The target was valyl-tRNA synthetase from Pseudomonas.

Target sequence: MRNVKITLIALALASGTTVAQGKALREGDRYMCSWGAGTAARAQELKLAGVSLYAARQKIQRYKFDKSWMRMMAMGITEQTYDSPSRLKPTAVRASFYEECVRYKLARK

Starting minibinder sequence: MNIDEFLKEMKEEVKKKVEQGADFDDLLKIFKEERKKFEEKLKKNGSPSSSKSILYRFRIGFRFLMILFDVYMENKKQ

This is the structural model for those sequences.
Amino acid sequence: MRNVKITLIALALASGTTVAQGKALREGDRYMCSWGAGTAARAQELKLAGVSLYAARQKIQRYKFDKSWMRMMAMGITEQTYDSPSRLKPTAVRASFYEECVRYKLARK
Amino acid sequence: MNIDEFLKEMKEEVKKKVEQGADFDDLLKIFKEERKKFEEKLKKNGSPSSSKSILYRFRIGFRFLMILFDVYMENKKQ
């Protein structure tokens, strides 16, 4: 009597990762980029829902920010999102901010 | 003038304004005016107003904001 357990660890990425390894994103920068992307998505949601820029600023200003720089950045993100004529889905705006943020942070010296 | 040159000039102007005591809200107003001027220059130079151009301007806005924030925080740290 034999019980054969087949453990399928079938994750064979046969080739090495082709990701560029020039510079790693710092943990603090990753957090800021992720947080900012979420804020941009929220602002886009409000824009597409027909909420005025003024009302959107009021809504976002009521958030609890741990640091004063977060409030400043959130207001700037909101204004930049509204100033764009784009009607991209909020998920596209989230990705756009995150990618540009990462690109910017990695280019800094 | 390309985007990298514009961003470099903007960074220098923002640094100067922060040294003169501008707060972040003041900088946002200045930044919006400078970005609009840059967008008008792109339009006059025959830059297309395609959907690709709209996406590009959207990303430029976020990059400008990040530069503004970095310069402001850098001068605050001293």

All structures and binding effects described here were computed, and none was measured.

In trial 1, R35I+R59L was predicted to make the binder hold the target less tightly. R35, in the binder's helix 2, had formed a hydrogen bond to target Q80 and a salt bridge with D83, whereas isoleucine made no stable contact. In helix 3, L59 lay against target S96 and E100 but gave up arginine's salt bridge with E100. Losing both charge pairs probably outweighed the new packing, and the starting design remained the baseline.

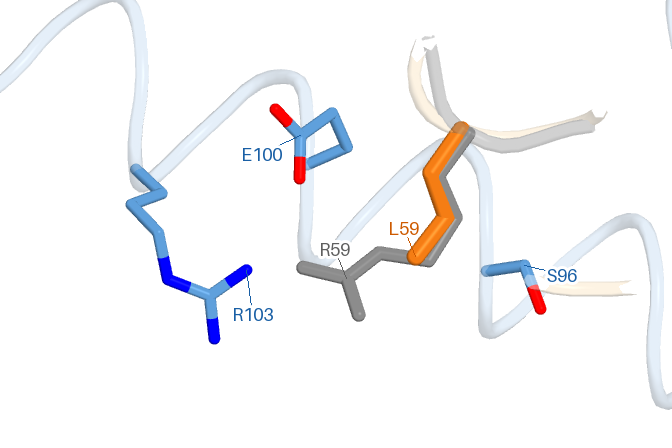
R59L is shown with target S96, E100 and R103, with the old side chain gray, the new one orange and target residues blue. Only one of the repeated predictions is pictured each time, with dashes for its possible hydrogen bonds; some don't hold up in repeat predictions, and the text doesn't count them.

In trial 2, introducing I54K+R63Y improved predicted binding. The replacement at binder loop position 54 moved its contact from target S86 to L88. In helix 3, Y63 gave up arginine's salt bridge but spread across target E100, R103 and Y104, a surface that may suit a broad ring. Binder R57 also gained a salt bridge and a backbone hydrogen bond with target D83, while R35 lost its bond to Q80. Neither replacement could be credited alone, and both entered the baseline.

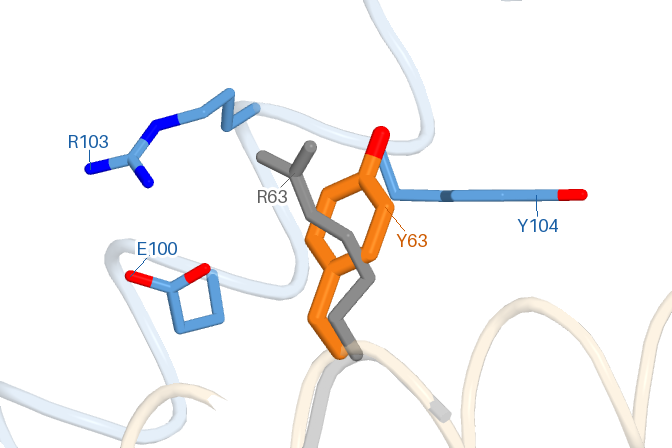
R63Y is shown with target E100, R103 and Y104.

When L28F+R59L was applied in trial 3, predicted binding weakened sharply. The complex could not be modelled reliably, so no new contacts could be read. L28, in helix 2, had only grazed target G76 and Q80. A ring may have crowded that spot, and leucine at 59 again removed the charge that paired with target E100.

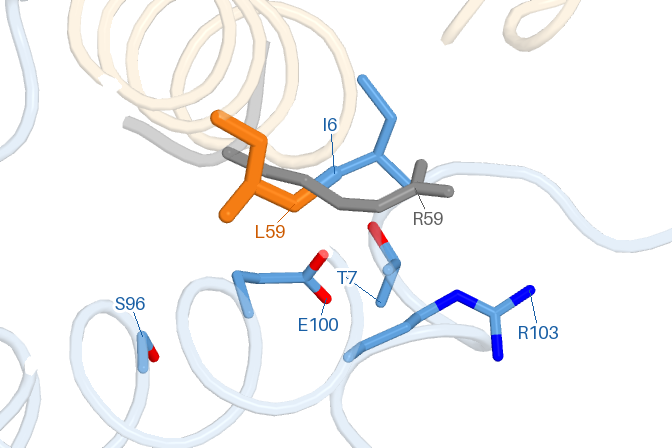
R59L is shown with target S96, E100 and R103.

In trial 4, K11E+F62Q was strongly detrimental to predicted binding. In helix 1, where lysine had only brushed target Y104, E11 gained a hydrogen bond to it and a salt bridge with R108. In helix 3, however, F62 had rested against target A40, Q80, V93, S96, F97 and E100, and glutamine offered only a hydrogen bond to S96. Loss of that broad, partly hydrophobic contact was the likelier cause.

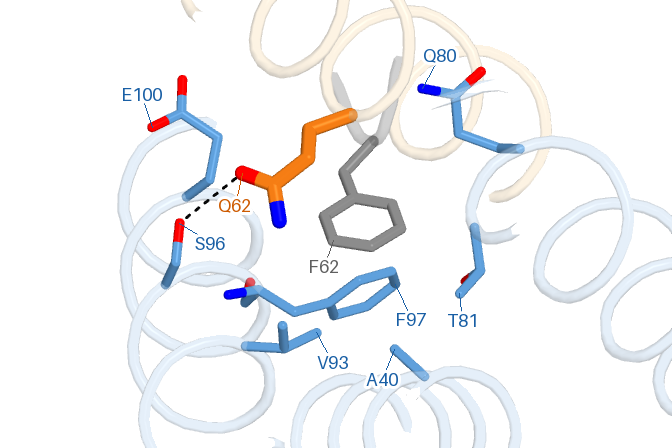
F62Q is shown with target A40, Q80, V93, S96, F97 and E100.

In trial 5, the binder carrying F31H+F58L was predicted to fall far below the baseline. F31, in helix 2, had lain against target Q80, which histidine hardly reached. F58, in helix 3, had covered target T81, S84, S86, L88 and V93, and the smaller leucine made only glancing contacts. Binder R57 also lost its bonds to target D83, suggesting that the rings helped seat this end of the interface.

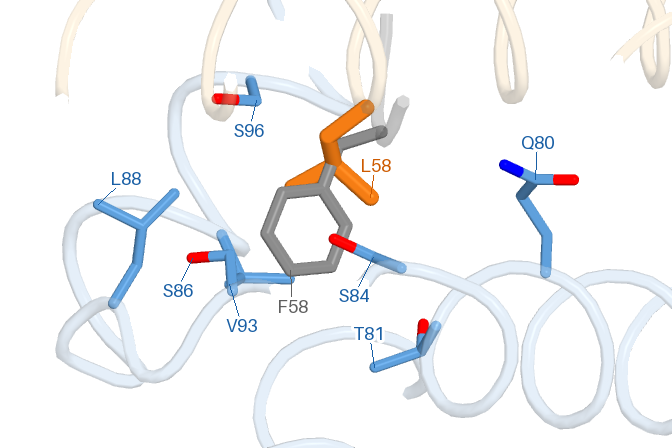
F58L is shown with target T81, S84, S86, L88 and V93.

Trial 6 tested F58L+D70S, which made the modelled binder grip less tightly. L58 retained only target S84 and V93 from the ring's patch. Farther along helix 3, S70 preserved aspartate's hydrogen bond to target Y104 and replaced its salt bridge to R108 with a hydrogen bond. These retained polar contacts may have limited the damage.

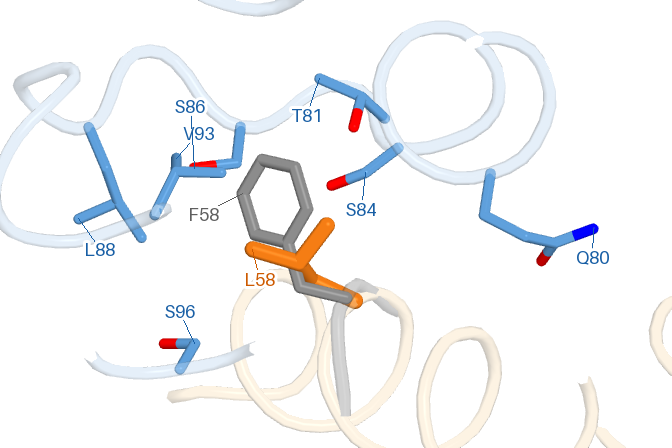
F58L is shown with target Q80, S84, L88 and V93.

In trial 7, introducing F24E+F69Y greatly weakened predicted binding. E24, in helix 2, still lay against target M72, as phenylalanine had. Y69, in helix 3, kept the contacts with target M32, W69 and M73 and added K105. The binder nevertheless shifted, losing contacts with target Q80 and L88. The local contacts did not explain the loss, although a charge and a hydroxyl may have been poorly suited to this hydrophobic patch.

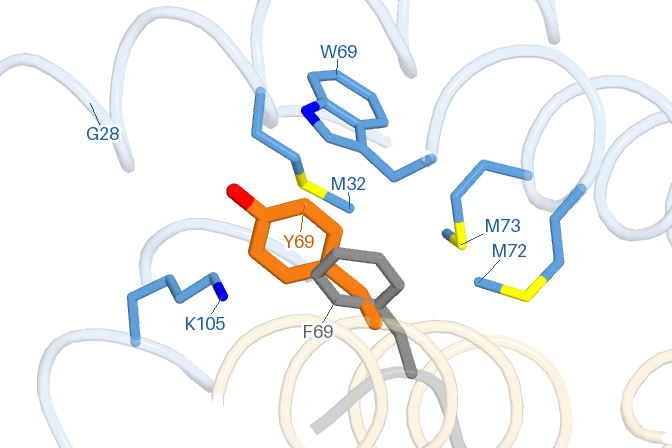
F69Y is shown with target M32, W69, M72, M73 and K105.

With L55I+D70P applied in trial 8, predicted binding dropped steeply and the binder's placement was uncertain. L55, early in helix 3, had touched target L88, while D70 had engaged Y104 and R108. Proline could supply neither of aspartate's polar interactions and may have distorted the helix, but its effect was not separated from that of the branched isoleucine.

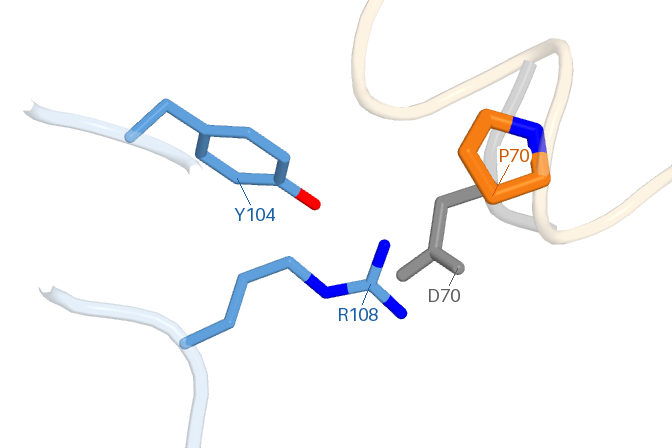
D70P is shown with target Y104 and R108.

In trial 9, R57I+Y63F was highly unfavorable for predicted binding. R57, in helix 3, had bonded to both the side chain and backbone of target D83 and rested on S84, whereas isoleucine found no lasting partner. F63 kept target E100 and Y104 but lost R103. Removal of the charged anchor was a plausible cause, though the missing tyrosine hydroxyl may also have mattered.

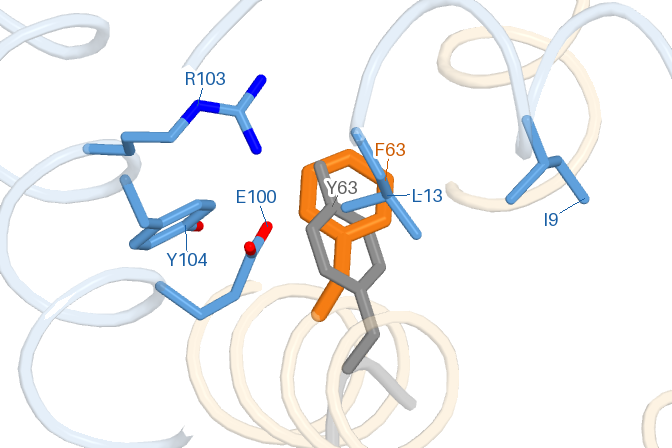
Y63F is shown with target E100, R103 and Y104.

In trial 10, the binder with K11W+G61T greatly underperformed the baseline in predicted binding, and no dependable complex emerged. Binder K11 had made only marginal contact with target Y104, as had G61, in helix 3, with Q80. Either bulkier side chain may have lacked room, but there were no reliable new contacts to confirm this.

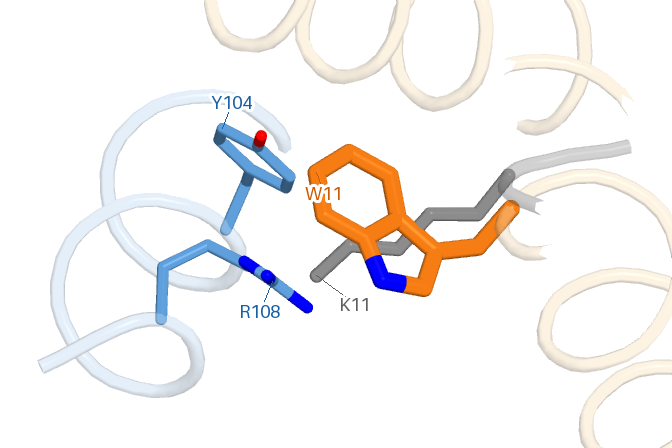
K11W is shown with target Y104 and R108.

In trial 11, F58L+Y63F was predicted to make the binder adhere much less tightly. L58 again held only target S84 and V93, and F63 touched R103 and Y104 but not E100. Binder R57, although unchanged, lost its bonds to target D83. Both replacements reduced the surface covered by helix 3, which probably loosened its fit.

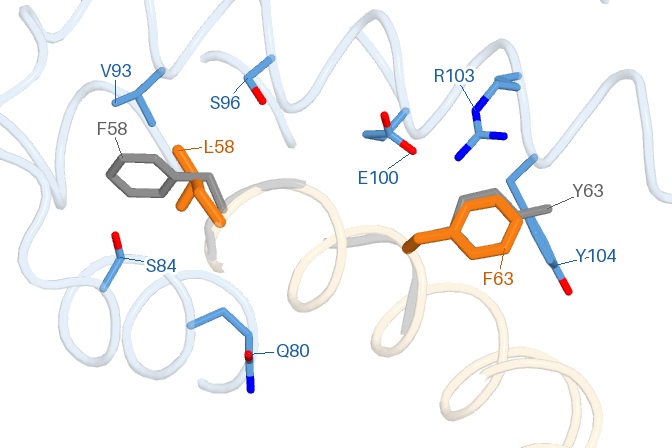
F58L+Y63F is shown with target S84, V93, E100, R103 and Y104.

Introducing F31V+F58Q in trial 12 weakened computed binding substantially. The short V31 scarcely reached target Q80, and Q58 exchanged all of the ring's packing for a hydrogen bond to S84. Binder R57 again released target D83. As at position 62, a polar bond appeared to be a poor substitute for an aromatic surface.

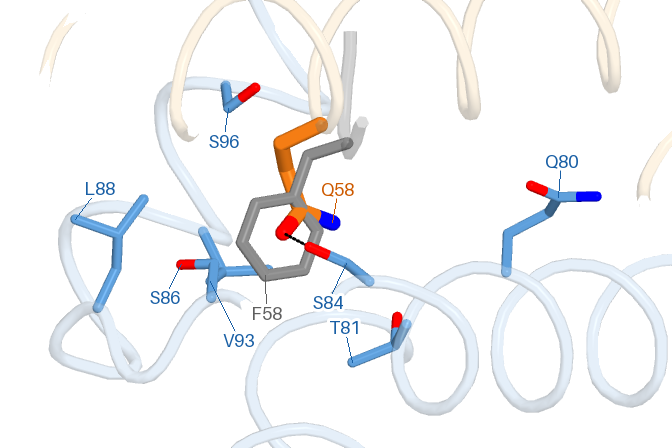
F58Q is shown with target T81, S84, S86, L88 and V93.

When R57V+F58L was applied in trial 13, the predicted interaction became far weaker. V57, like isoleucine before it, made no persistent contact in place of arginine's bonds to target D83, and L58 packed only against V93. Together, the replacements probably left this end of helix 3 with little to hold it.

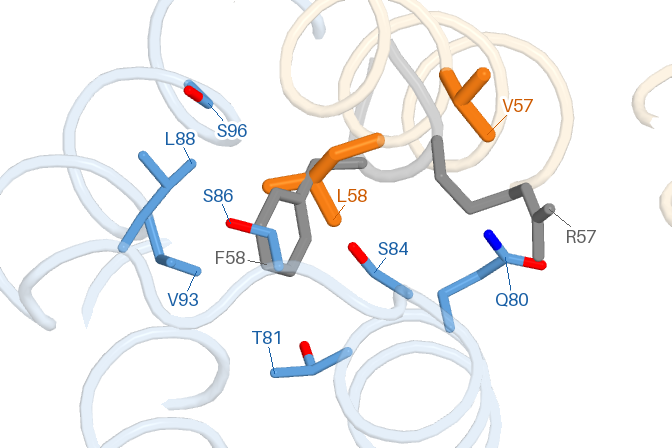
R57V+F58L is shown with target S84, S86, L88 and V93.

In trial 14, F58L+F62Q was detrimental to predicted binding. L58 only skimmed the target, and binder R57 lost its bonds to D83. Q62 lost target A40, Q80 and V93, but lay against S96, F97 and E100 and formed hydrogen bonds to S96 and the F97 backbone. This fuller engagement might explain why the loss was smaller than in trial 4, even with both rings removed.

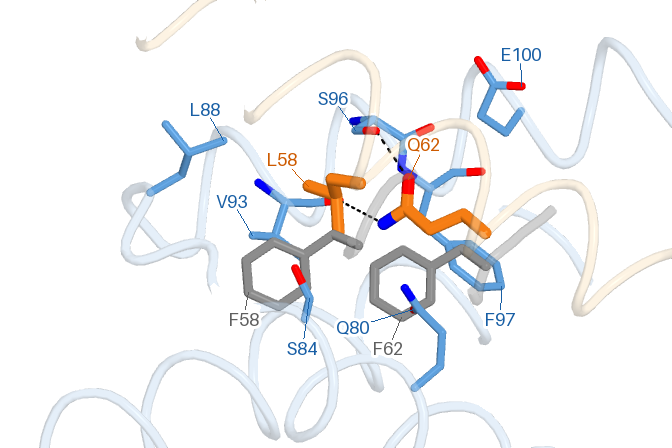
F58L+F62Q is shown with target S84, V93, S96, F97 and E100.

In trial 15, the binder bearing F58V+D70T fell well short of the baseline in predicted binding. V58 made only faint contact with target S84, S86, L88 and S96. T70 preserved the hydrogen bond to target Y104 but lost R108, and the binder shifted on the target. Valine was probably too small to fill the ring's place, and both branched side chains tend to suit helices poorly.

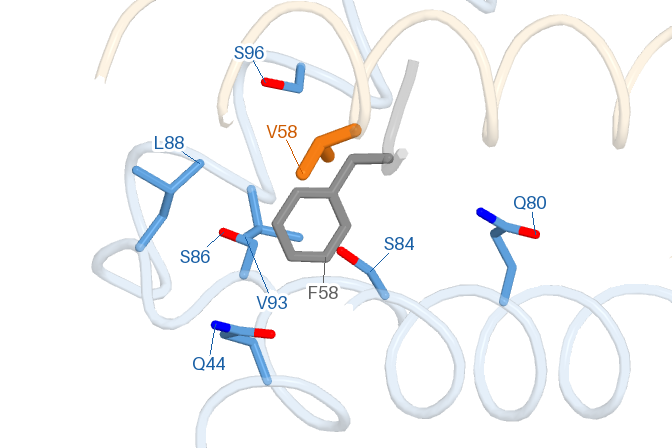
F58V is shown with target S84, S86, L88 and S96.

In trial 16, M66V+D70S made the predicted hold much weaker and left the binding arrangement unresolved. M66, in helix 3, had reached target M32, C101 and Y104, and the shorter valine may have been unable to span them. Serine removed the charge facing target R108, but had accompanied a smaller loss in trial 6, which cast some suspicion on valine.

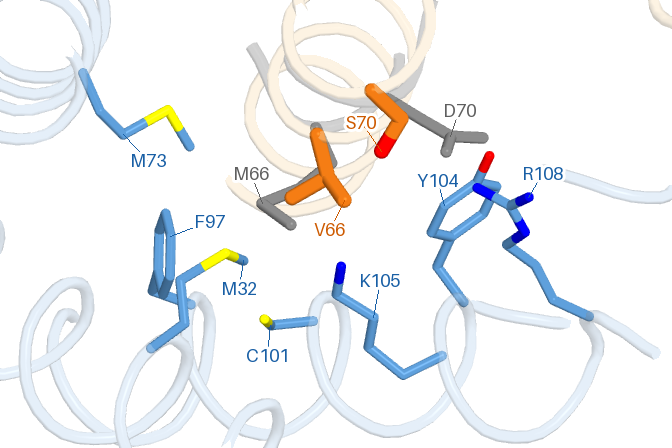
M66V+D70S is shown with target M32, C101, Y104 and R108.

In trial 17, introducing K11E+R59K improved predicted binding. E11 formed a salt bridge with target R108, while binder D70 lost its own. K59 kept the salt bridge with target E100, added another with E99, and no longer showed arginine's close approach to the like-charged R103. Better charge matching was the likely reason, though neither replacement was tested alone. The result also suggested that F62Q had driven the loss in trial 4. Both replacements were carried forward.

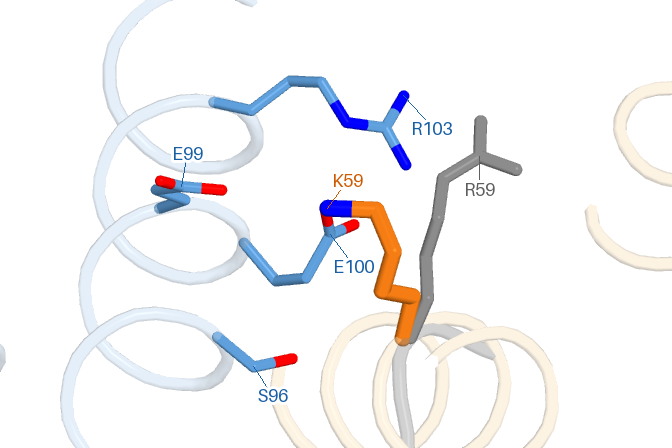
R59K is shown with target E99, E100 and R103.

The best design carried K11E+I54K+R59K+R63Y. It was predicted to bind far better than the starting design, and its interface was modelled with confidence.

Final sequence: MNIDEFLKEMEEEVKKKVEQGADFDDLLKIFKEERKKFEEKLKKNGSPSSSKSKLYRFKIGFYFLMILFDVYMENKKQ

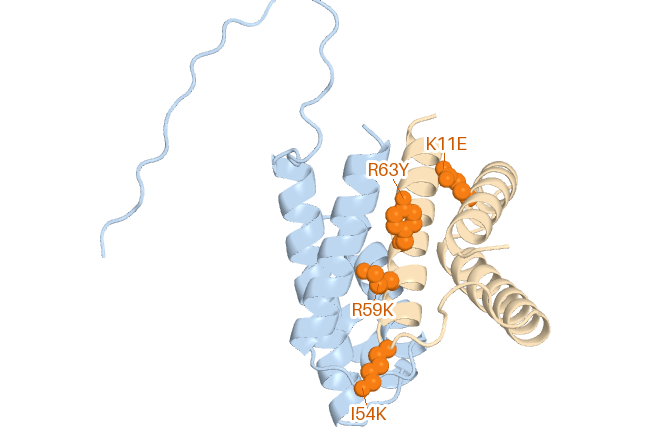
The final complex is shown with the target pale blue, the binder pale orange and the side chains that differ from the start as orange spheres.

Overall, the predictions favored a binder whose helix 3 laid large side chains along the target. These were phenylalanine at 58 against target T81, S84, S86 and V93, phenylalanine at 62 against A40, V93 and F97, tyrosine at 63 across E100, R103 and Y104, and methionine at 66 against M32, C101 and Y104. Binder F24 and F69 covered the hydrophobic patch around target M72, and F31 rested on Q80. Binder L65, I67, Y72 and M73 added packing but were never varied.

Around this core, the predictions favored complementary charges: arginines at binder positions 35 and 57 for target D83, lysine at 59 for E99 and E100, and glutamate at 11 for R108. Binder D70 supplied a hydrogen bond to target Y104, while K54 and L55 rested on L88.

The predictions disfavored smaller or more polar side chains at 31, 58 and 62, aliphatic residues at 35, 57 and 59, and loss of the hydroxyl at 63. Designs with added polarity at 24 and 69, added bulk at 28 or at 11 and 61, valine at 66, or proline, serine or threonine at 70 also fared worse. Because every trial paired replacements, these preferences remained inferences, best supported where a pattern recurred, as at position 58.